# Fitting a nanobody to the ribonuclease P protein, edit by edit

A tryptophan on a helix near the N terminus is the most distinctive residue of this site. The target is the ribonuclease P protein component from Pseudomonadota, and the binder is a nanobody (VHH). All structures and binding outcomes here are computed, with no experiment behind them.

Target: MSAVERLTQWTEFQAVMAAGSVARTPHFVLHQWRPTQTNLAGPEFEKTPALFSLDVLMLGALTPKRWAKRAVTRNLIRRQIHSVSQEFAAQLRPTPYVVRLRTTFDTQKFISASSDALKIAVREELTQLFGKAISP

Starting nanobody: EVQLVESGGGLVQPGGSLTLSCAASGFIFSQYDMAWYRQAPGKKRELVAGVDDDGRIGYMDSVKGRFTISRDNAKNSVYLQMNSLRAEDTAVYYCAAYILGDYFRLYWGQGTLVTVSS

Computed backbone of the complex, before any changes:
Amino acid sequence: MSAVERLTQWTEFQAVMAAGSVARTPHFVLHQWRPTQTNLAGPEFEKTPALFSLDVLMLGALTPKRWAKRAVTRNLIRRQIHSVSQEFAAQLRPTPYVVRLRTTFDTQKFISASSDALKIAVREELTQLFGKAISP
Amino acid sequence: EVQLVESGGGLVQPGGSLTLSCAASGFIFSQYDMAWYRQAPGKKRELVAGVDDDGRIGYMDSVKGRFTISRDNAKNSVYLQMNSLRAEDTAVYYCAAYILGDYFRLYWGQGTLVTVSS
Repeated sequence: MSAVERLTQWTEFQAVMAAGSVARTPHFVLHQWRPTQTNLAGPEFEKTPALFSLDVLMLGALTPKRWAKRAVTRNLIRRQIHSVSQEFAAQLRPTPYVVRLRTTFDTQKFISASSDALKIAVREELTQLFGKAISP
Repeated sequence: EVQLVESGGGLVQPGGSLTLSCAASGFIFSQYDMAWYRQAPGKKRELVAGVDDDGRIGYMDSVKGRFTISRDNAKNSVYLQMNSLRAEDTAVYYCAAYILGDYFRLYWGQGTLVTVSS
């Protein structure tokens, strides 16, 4: 089974996101790091050293508070990001990725007594997201 | 008006410590990533440390283990504890605020000078 290591450092997330996106869905963006991308932020910065080992599949989950105000919602989404990424681990290129929540899920649609509806919607969309990333 | 006001800079001997503070106003502080940058004379501004809105932290290798970034959303403030200071840490230190992801809009403070010398 392929292991997917986790990004934990702010600088790692910034470096991957600066490399740009490779897939989008209504609520998510997938970023992929490339070895020639070394900028962390903005045009006035000194070039940063390489942050990542070559040929290591890593994934970070980013759930900004403005798009998911409740911690339980952010935790649910992050868990699904990591869970779905494991299902695709053998098919992903061995490089760092970030999945980023880019907008709010409709709270009226998902306010029901069951958090399972949100979980199902999130998993389905993440499957689409990673599916786009592995289909050239 | 977005304002970031740094304080705590000064002259310190090698091996010494300083705490930098940055007081923020004019925006919803808890929604922004905060960072410290520094610029030595004749060099480009470089990242030192950052913290996102959820508390995830990162450091550049040159300061890992010596510097600690923290934020206090109740006080709209971000801090940089600098320990084991070296001559190469001499720089103007800038507080910055921005949101990662779609584009980089940075708000900068005026800077606070840190000088490390015997």

Numbering is sequential along each chain and follows no antibody scheme. Each step edits the best nanobody so far, called the parent sequence, and is compared with it.

## Step 1: Y98F

Y98F removes the hydroxyl from Tyr98 in CDR3. Its earlier contacts are unknown, because the starting nanobody cannot be placed reliably on the target.

Per the model, the edit probably boosts affinity greatly, and it is carried forward. Phe98 rests against target Trp10. A less polar ring may settle there more easily with this version of CDR3, though there is no starting pose to compare.

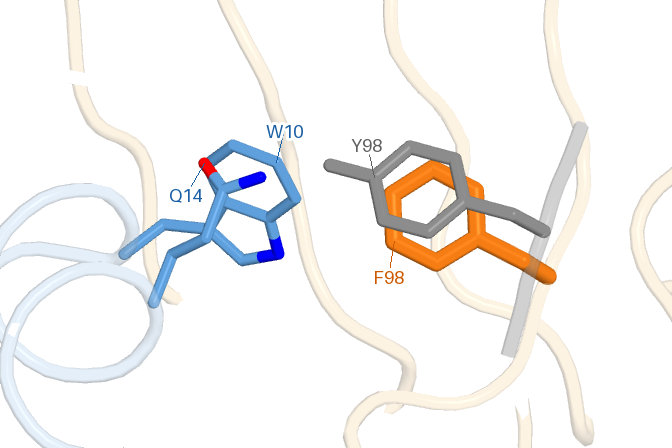
Y98F is shown beside target Trp10 and Gln14, with the old side chain gray, the new one orange and target residues blue. Only one of the repeated predictions is pictured each time, with dashes for its possible hydrogen bonds; the text follows the consensus of the predictions, so the two can differ.

## Step 2: D53Q and I99S

Asp53 in CDR2 lies against target Lys65, with hydrogen bonds involving each partner's backbone. Ile99 in CDR3 contacts target Arg66.

In this variant, the predicted interaction is greatly weakened, and no reliable pose remains. Glutamine may lose the reach and charge that suit the lysine, but the serine could also contribute.

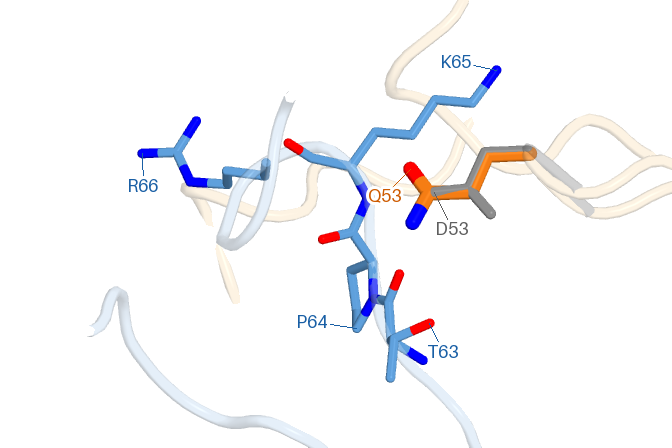
D53Q is overlaid on the parent pose near target Pro64, Lys65 and Arg66.

## Step 3: D33T and D53G

Asp33 in CDR1 hydrogen-bonds to target Trp10, while the binder's Asp53 holds target Lys65.

The binder bearing both edits is predicted to engage far less tightly than the parent sequence, and its placement is uncertain. Removing both carboxylates plausibly disrupts polar anchoring, although their separate costs are unknown.

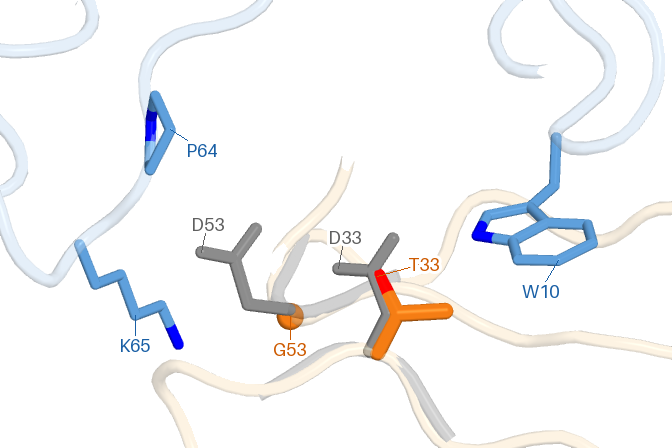
D33T and D53G are overlaid on the parent pose with target Trp10, Pro64 and Lys65.

## Step 4: G50V and G101L

Gly50 in CDR2 grazes target Trp10, and Gly101 in CDR3 only just reaches target Met17 and Arg100.

Per the model, the pair probably lowers affinity sharply, leaving no dependable complex. Valine may crowd the tryptophan, or leucine may disturb CDR3.

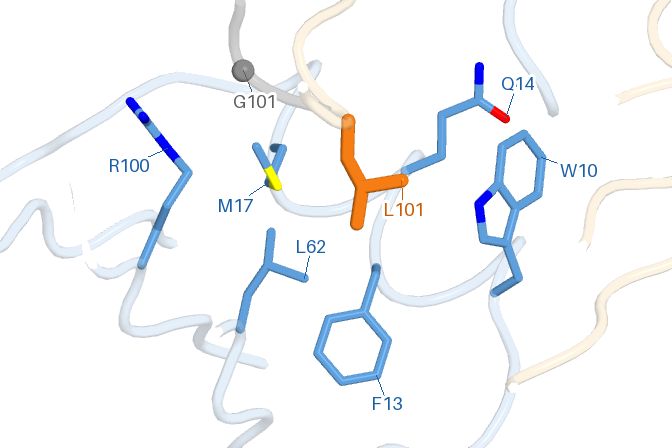
G101L is superimposed on the parent pose near target Trp10, Met17 and Arg100.

## Step 5: G58A

Gly58 in CDR2 lightly brushes target Gln9, Trp10 and Thr11.

In the G58A variant, the computed interaction is greatly weakened, with no trustworthy pose. Since the edit adds only a methyl group, I suspect that this spot has no spare room or needs a backbone shape that favors glycine.

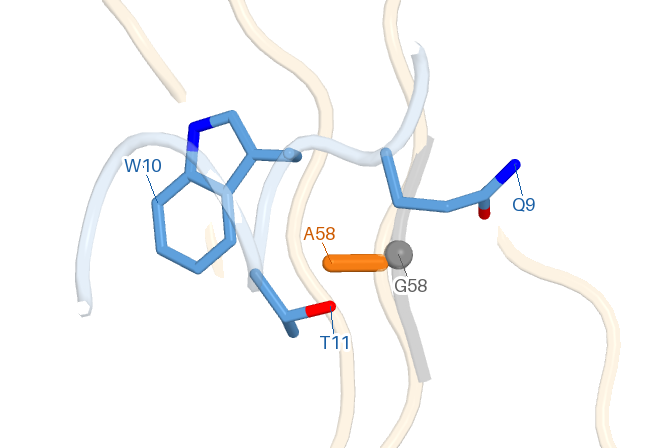
G58A is overlaid on the parent pose beside target Gln9, Trp10 and Thr11.

## Step 6: R56F and I99T

Arg56 in CDR2 lies against target Thr8 and Phe13 and hydrogen-bonds to the backbone of target Ala61. The binder's Ile99 touches target Arg66.

This binder is expected to engage far less tightly than the parent sequence, and it cannot be placed with confidence. Phenylalanine lacks arginine's flexibility and hydrogen-bond donors, which may matter, but the threonine's share is unresolved.

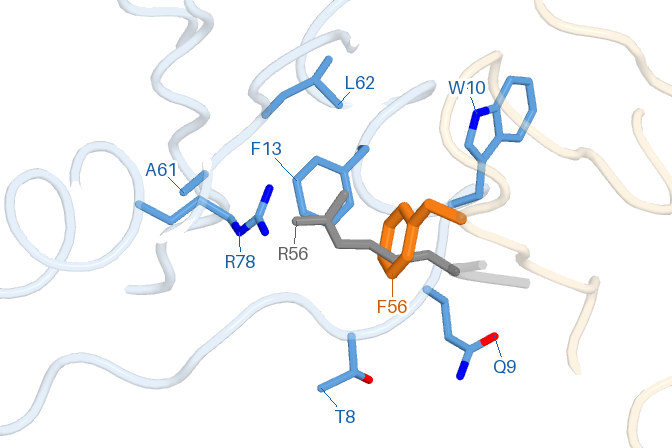
R56F is shown among target residues including Thr8, Trp10, Phe13 and Ala61.

## Step 7: I57Q and L100I

Ile57 in CDR2 makes a backbone-to-backbone hydrogen bond with target Trp10. Leu100 in CDR3 contacts target Gln14 and Met17.

Per the model, these edits probably leave affinity about the same, so the parent sequence stays. Gln57 keeps the backbone bond, which may explain the tolerance there. Ile100 still touches target Met17, and its backbone bonds to target Arg66, while the binder's Asp52 loses its packing against Trp10. These changes may roughly cancel.

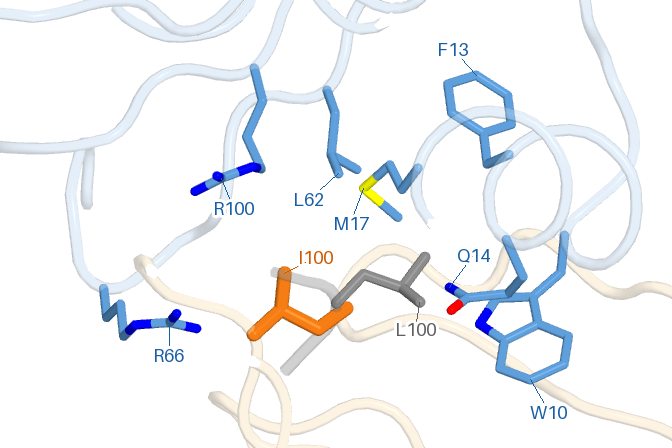
L100I is shown with target residues including Gln14, Met17 and Arg66.

## Step 8: S30N and Q31F

In CDR1, Ser30 grazes target Lys65 and Gln31 rests against target Arg66.

In this variant, the predicted interaction is weakened. Asn30 remains marginal, while Phe31 contacts both basic residues. Elsewhere, binder Leu100 gains target Phe13 and binder Met60 loses target Pro49. The contacts do not clearly explain the decline, though a polar amide may suit this charged patch better than a ring.

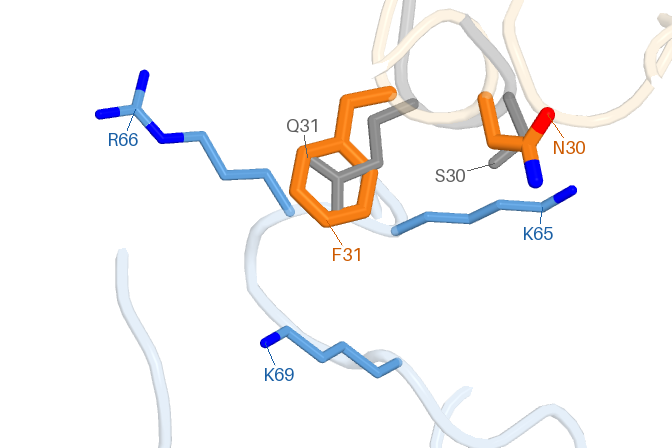
S30N and Q31F are shown beside target Lys65, Arg66 and Lys69.

## Step 9: G50M and R56Y

The binder's Gly50 sits at the edge of target Trp10, and its Arg56 reaches target Thr8, Phe13 and Ala61.

The binder bearing these edits is modelled as engaging far less tightly than the parent sequence, without a credible pose. Crowding by methionine and a poor fit of the rigid tyrosine ring are both possible causes.

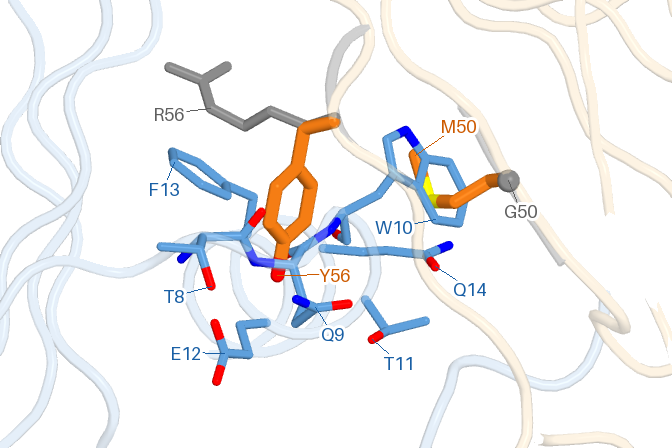
G50M and R56Y are superimposed on the parent pose along target Thr8 through Gln14.

## Step 10: G58Y and R105D

The binder's Gly58 skims target Gln9 through Thr11. Arg105 in CDR3 sits near the like-charged target Arg66.

Per the model, the pair probably lowers affinity greatly, and no convincing complex forms. Reversing the charge looks helpful on paper, but tyrosine goes where even alanine is poorly tolerated. That could mask any benefit from Asp105.

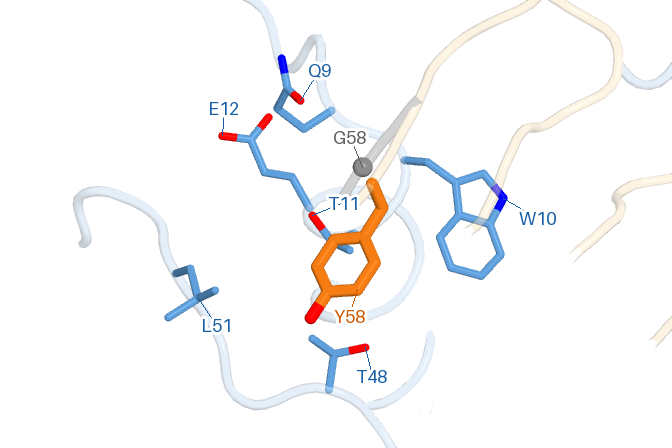
G58Y is overlaid on the parent pose near target Gln9, Trp10, Thr11 and Thr48.

## Step 11: I99D and G101N

In CDR3, Ile99 leans on target Arg66, and Gly101 makes only glancing contact with target Met17 and Arg100.

In this variant, the predicted interaction is strengthened, and both edits join the parent sequence. Asp99 has no consistent target partner, so a salt bridge is not a supported explanation. Asn101 meets target Trp67, and binder Tyr103 gains target Gln14 and Met17. Meanwhile, binder Asp52 loses its packing against Trp10, and binder Asp54 loses a salt bridge to target Arg78. My inference is that the loop settles into a better arrangement, with neither edit creditable alone.

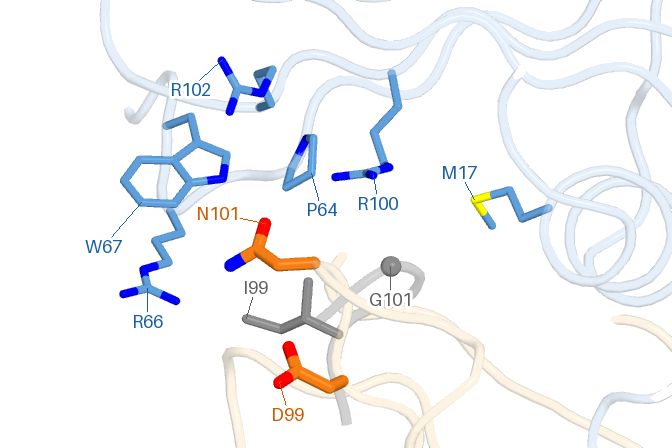
I99D and G101N are shown with target residues including Met17, Arg66, Trp67 and Arg100.

## Step 12: G50E and L100V

The binder's Gly50 still grazes target Trp10. Its Leu100 now contacts target Pro64 and hydrogen-bonds through its own backbone to target Arg100.

This binder is predicted to engage far less tightly than the parent sequence, and its position is unresolved. Glutamate may force bulk and charge against the tryptophan, while the shorter valine may lose packing.

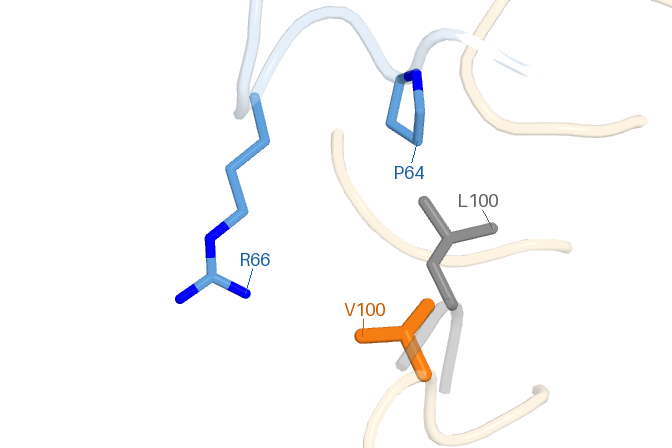
L100V is overlaid on the parent pose beside target Pro64 and Arg66.

## Step 13: F98Y and F104V

In CDR3, Phe98 contacts target Trp10 and Gln14, and Phe104 rests on target Ala18. F98Y restores the starting residue.

Per the model, the pair probably boosts affinity, and both edits are carried forward. Tyr98 keeps those partners and adds target Leu40, while Val104 only brushes target Met17, Ala18 and Leu40. Binder Leu100 gains target Arg66, and binder Tyr103 trades target Gln14 for Arg100.

Compare this with step 1. The remodelled loop may now accommodate the hydroxyl, or the valine may outweigh a remaining cost of tyrosine.

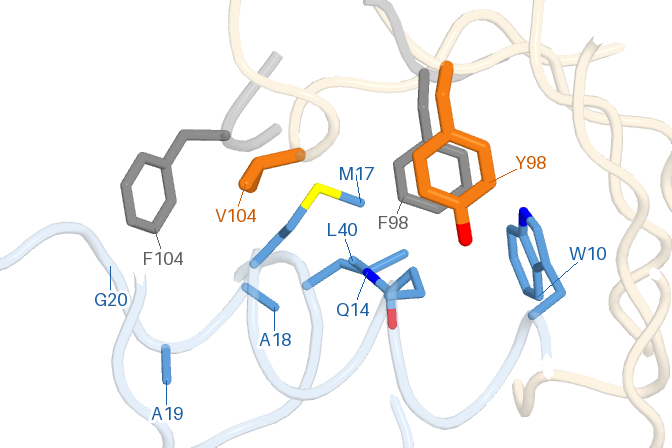
F98Y and F104V are shown near target Trp10, Gln14, Met17, Ala18 and Leu40.

## Step 14: R56L and L106N

The binder's Arg56 now lies along target Thr8, Gln9, Trp10 and Phe13. Leu106 in CDR3 meets target Leu40.

In this variant, the computed interaction is weakened. Leu56 keeps its neighbors except Thr8, and Asn106 finds no stable partner. Binder Leu100 shifts from target Arg66 back to Pro64 and Arg100, and binder Tyr103 loses Arg100. The shorter reach at position 56 or the lost leucine pairing could each be responsible.

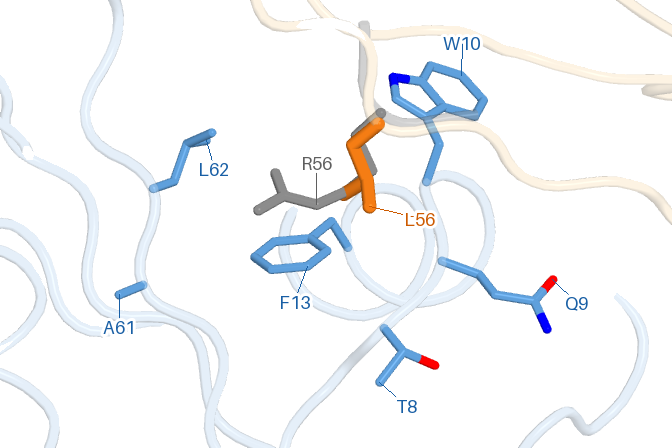
R56L is shown near target Thr8, Gln9, Trp10 and Phe13.

## Step 15: D52Y

Asp52 in CDR2 makes only light contact with target Trp10 and Leu62.

The binder bearing D52Y is expected to engage far less tightly than the parent sequence, with no reliable placement. The large ring may not fit beside the tryptophan, or the aspartate may help shape CDR2.

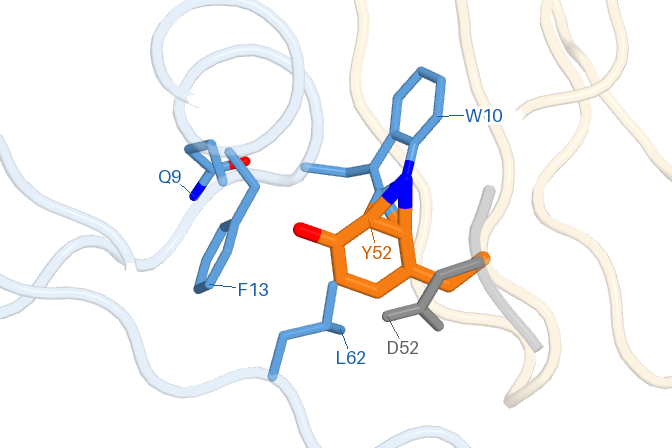
D52Y is shown with target Gln9, Trp10, Phe13 and Leu62.

## Step 16: G50I

G50I puts a branched side chain on the binder's Gly50, which just reaches target Trp10.

Per the model, it probably lowers affinity greatly, and the pose becomes uncertain. This edit isolates position 50 and agrees with the paired valine, methionine and glutamate variants. The glycine likely leaves space that the tryptophan needs.

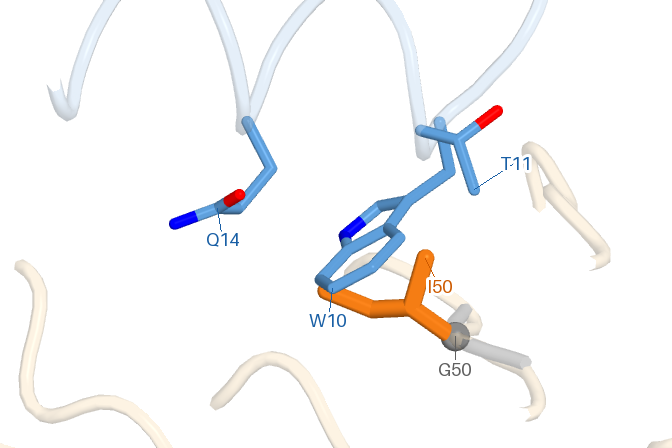
G50I is superimposed on the parent pose near target Trp10, Thr11 and Gln14.

## The best design and what this target wants

The step 13 variant ranks best, with predicted binding far better than the start. It carries I99D, G101N and F104V, with position 98 back at tyrosine.

Final nanobody: EVQLVESGGGLVQPGGSLTLSCAASGFIFSQYDMAWYRQAPGKKRELVAGVDDDGRIGYMDSVKGRFTISRDNAKNSVYLQMNSLRAEDTAVYYCAAYDLNDYVRLYWGQGTLVTVSS

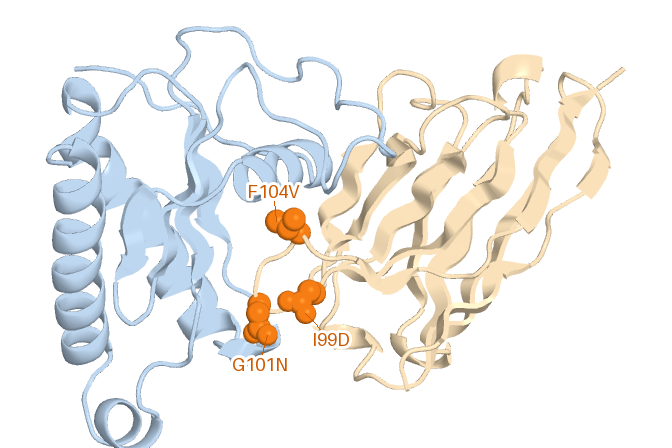
The whole final complex shows the target in pale blue and the binder in pale orange, with the side chains changed by I99D, G101N and F104V as orange spheres.

The predictions favor a binder built around target Trp10. The nanobody surrounds it with an aromatic ring at 98, nonpolar Ala35 and Leu47, and hydrogen bonds from Asp33 and the backbone at 57. Glycine is favored at 50 and 58, compact aspartate at 52, and a long arginine at 56, although that arginine is only replaced alongside other edits.

At target Lys65 and Arg66, the favored design uses acidic Asp53 and Asp54 for the lysine, with Gln31 and Leu100 against the arginine. In CDR3, the predictions prefer Asp99 together with Asn101, and then Tyr98 together with Val104, while Tyr103 covers target Met17 and Arg100.

Binder Tyr37, Tyr98 and Leu106 give target Leu40 a hydrophobic seat. Framework Lys44 through Glu46, Met60 and Trp108 meet the target loop from Pro43 to Pro49, though no edit tests them.

Above all, the predictions argue against adding bulk at binder positions 50, 52 and 58. A residue that hardly contacts the target may be valuable for the room it leaves.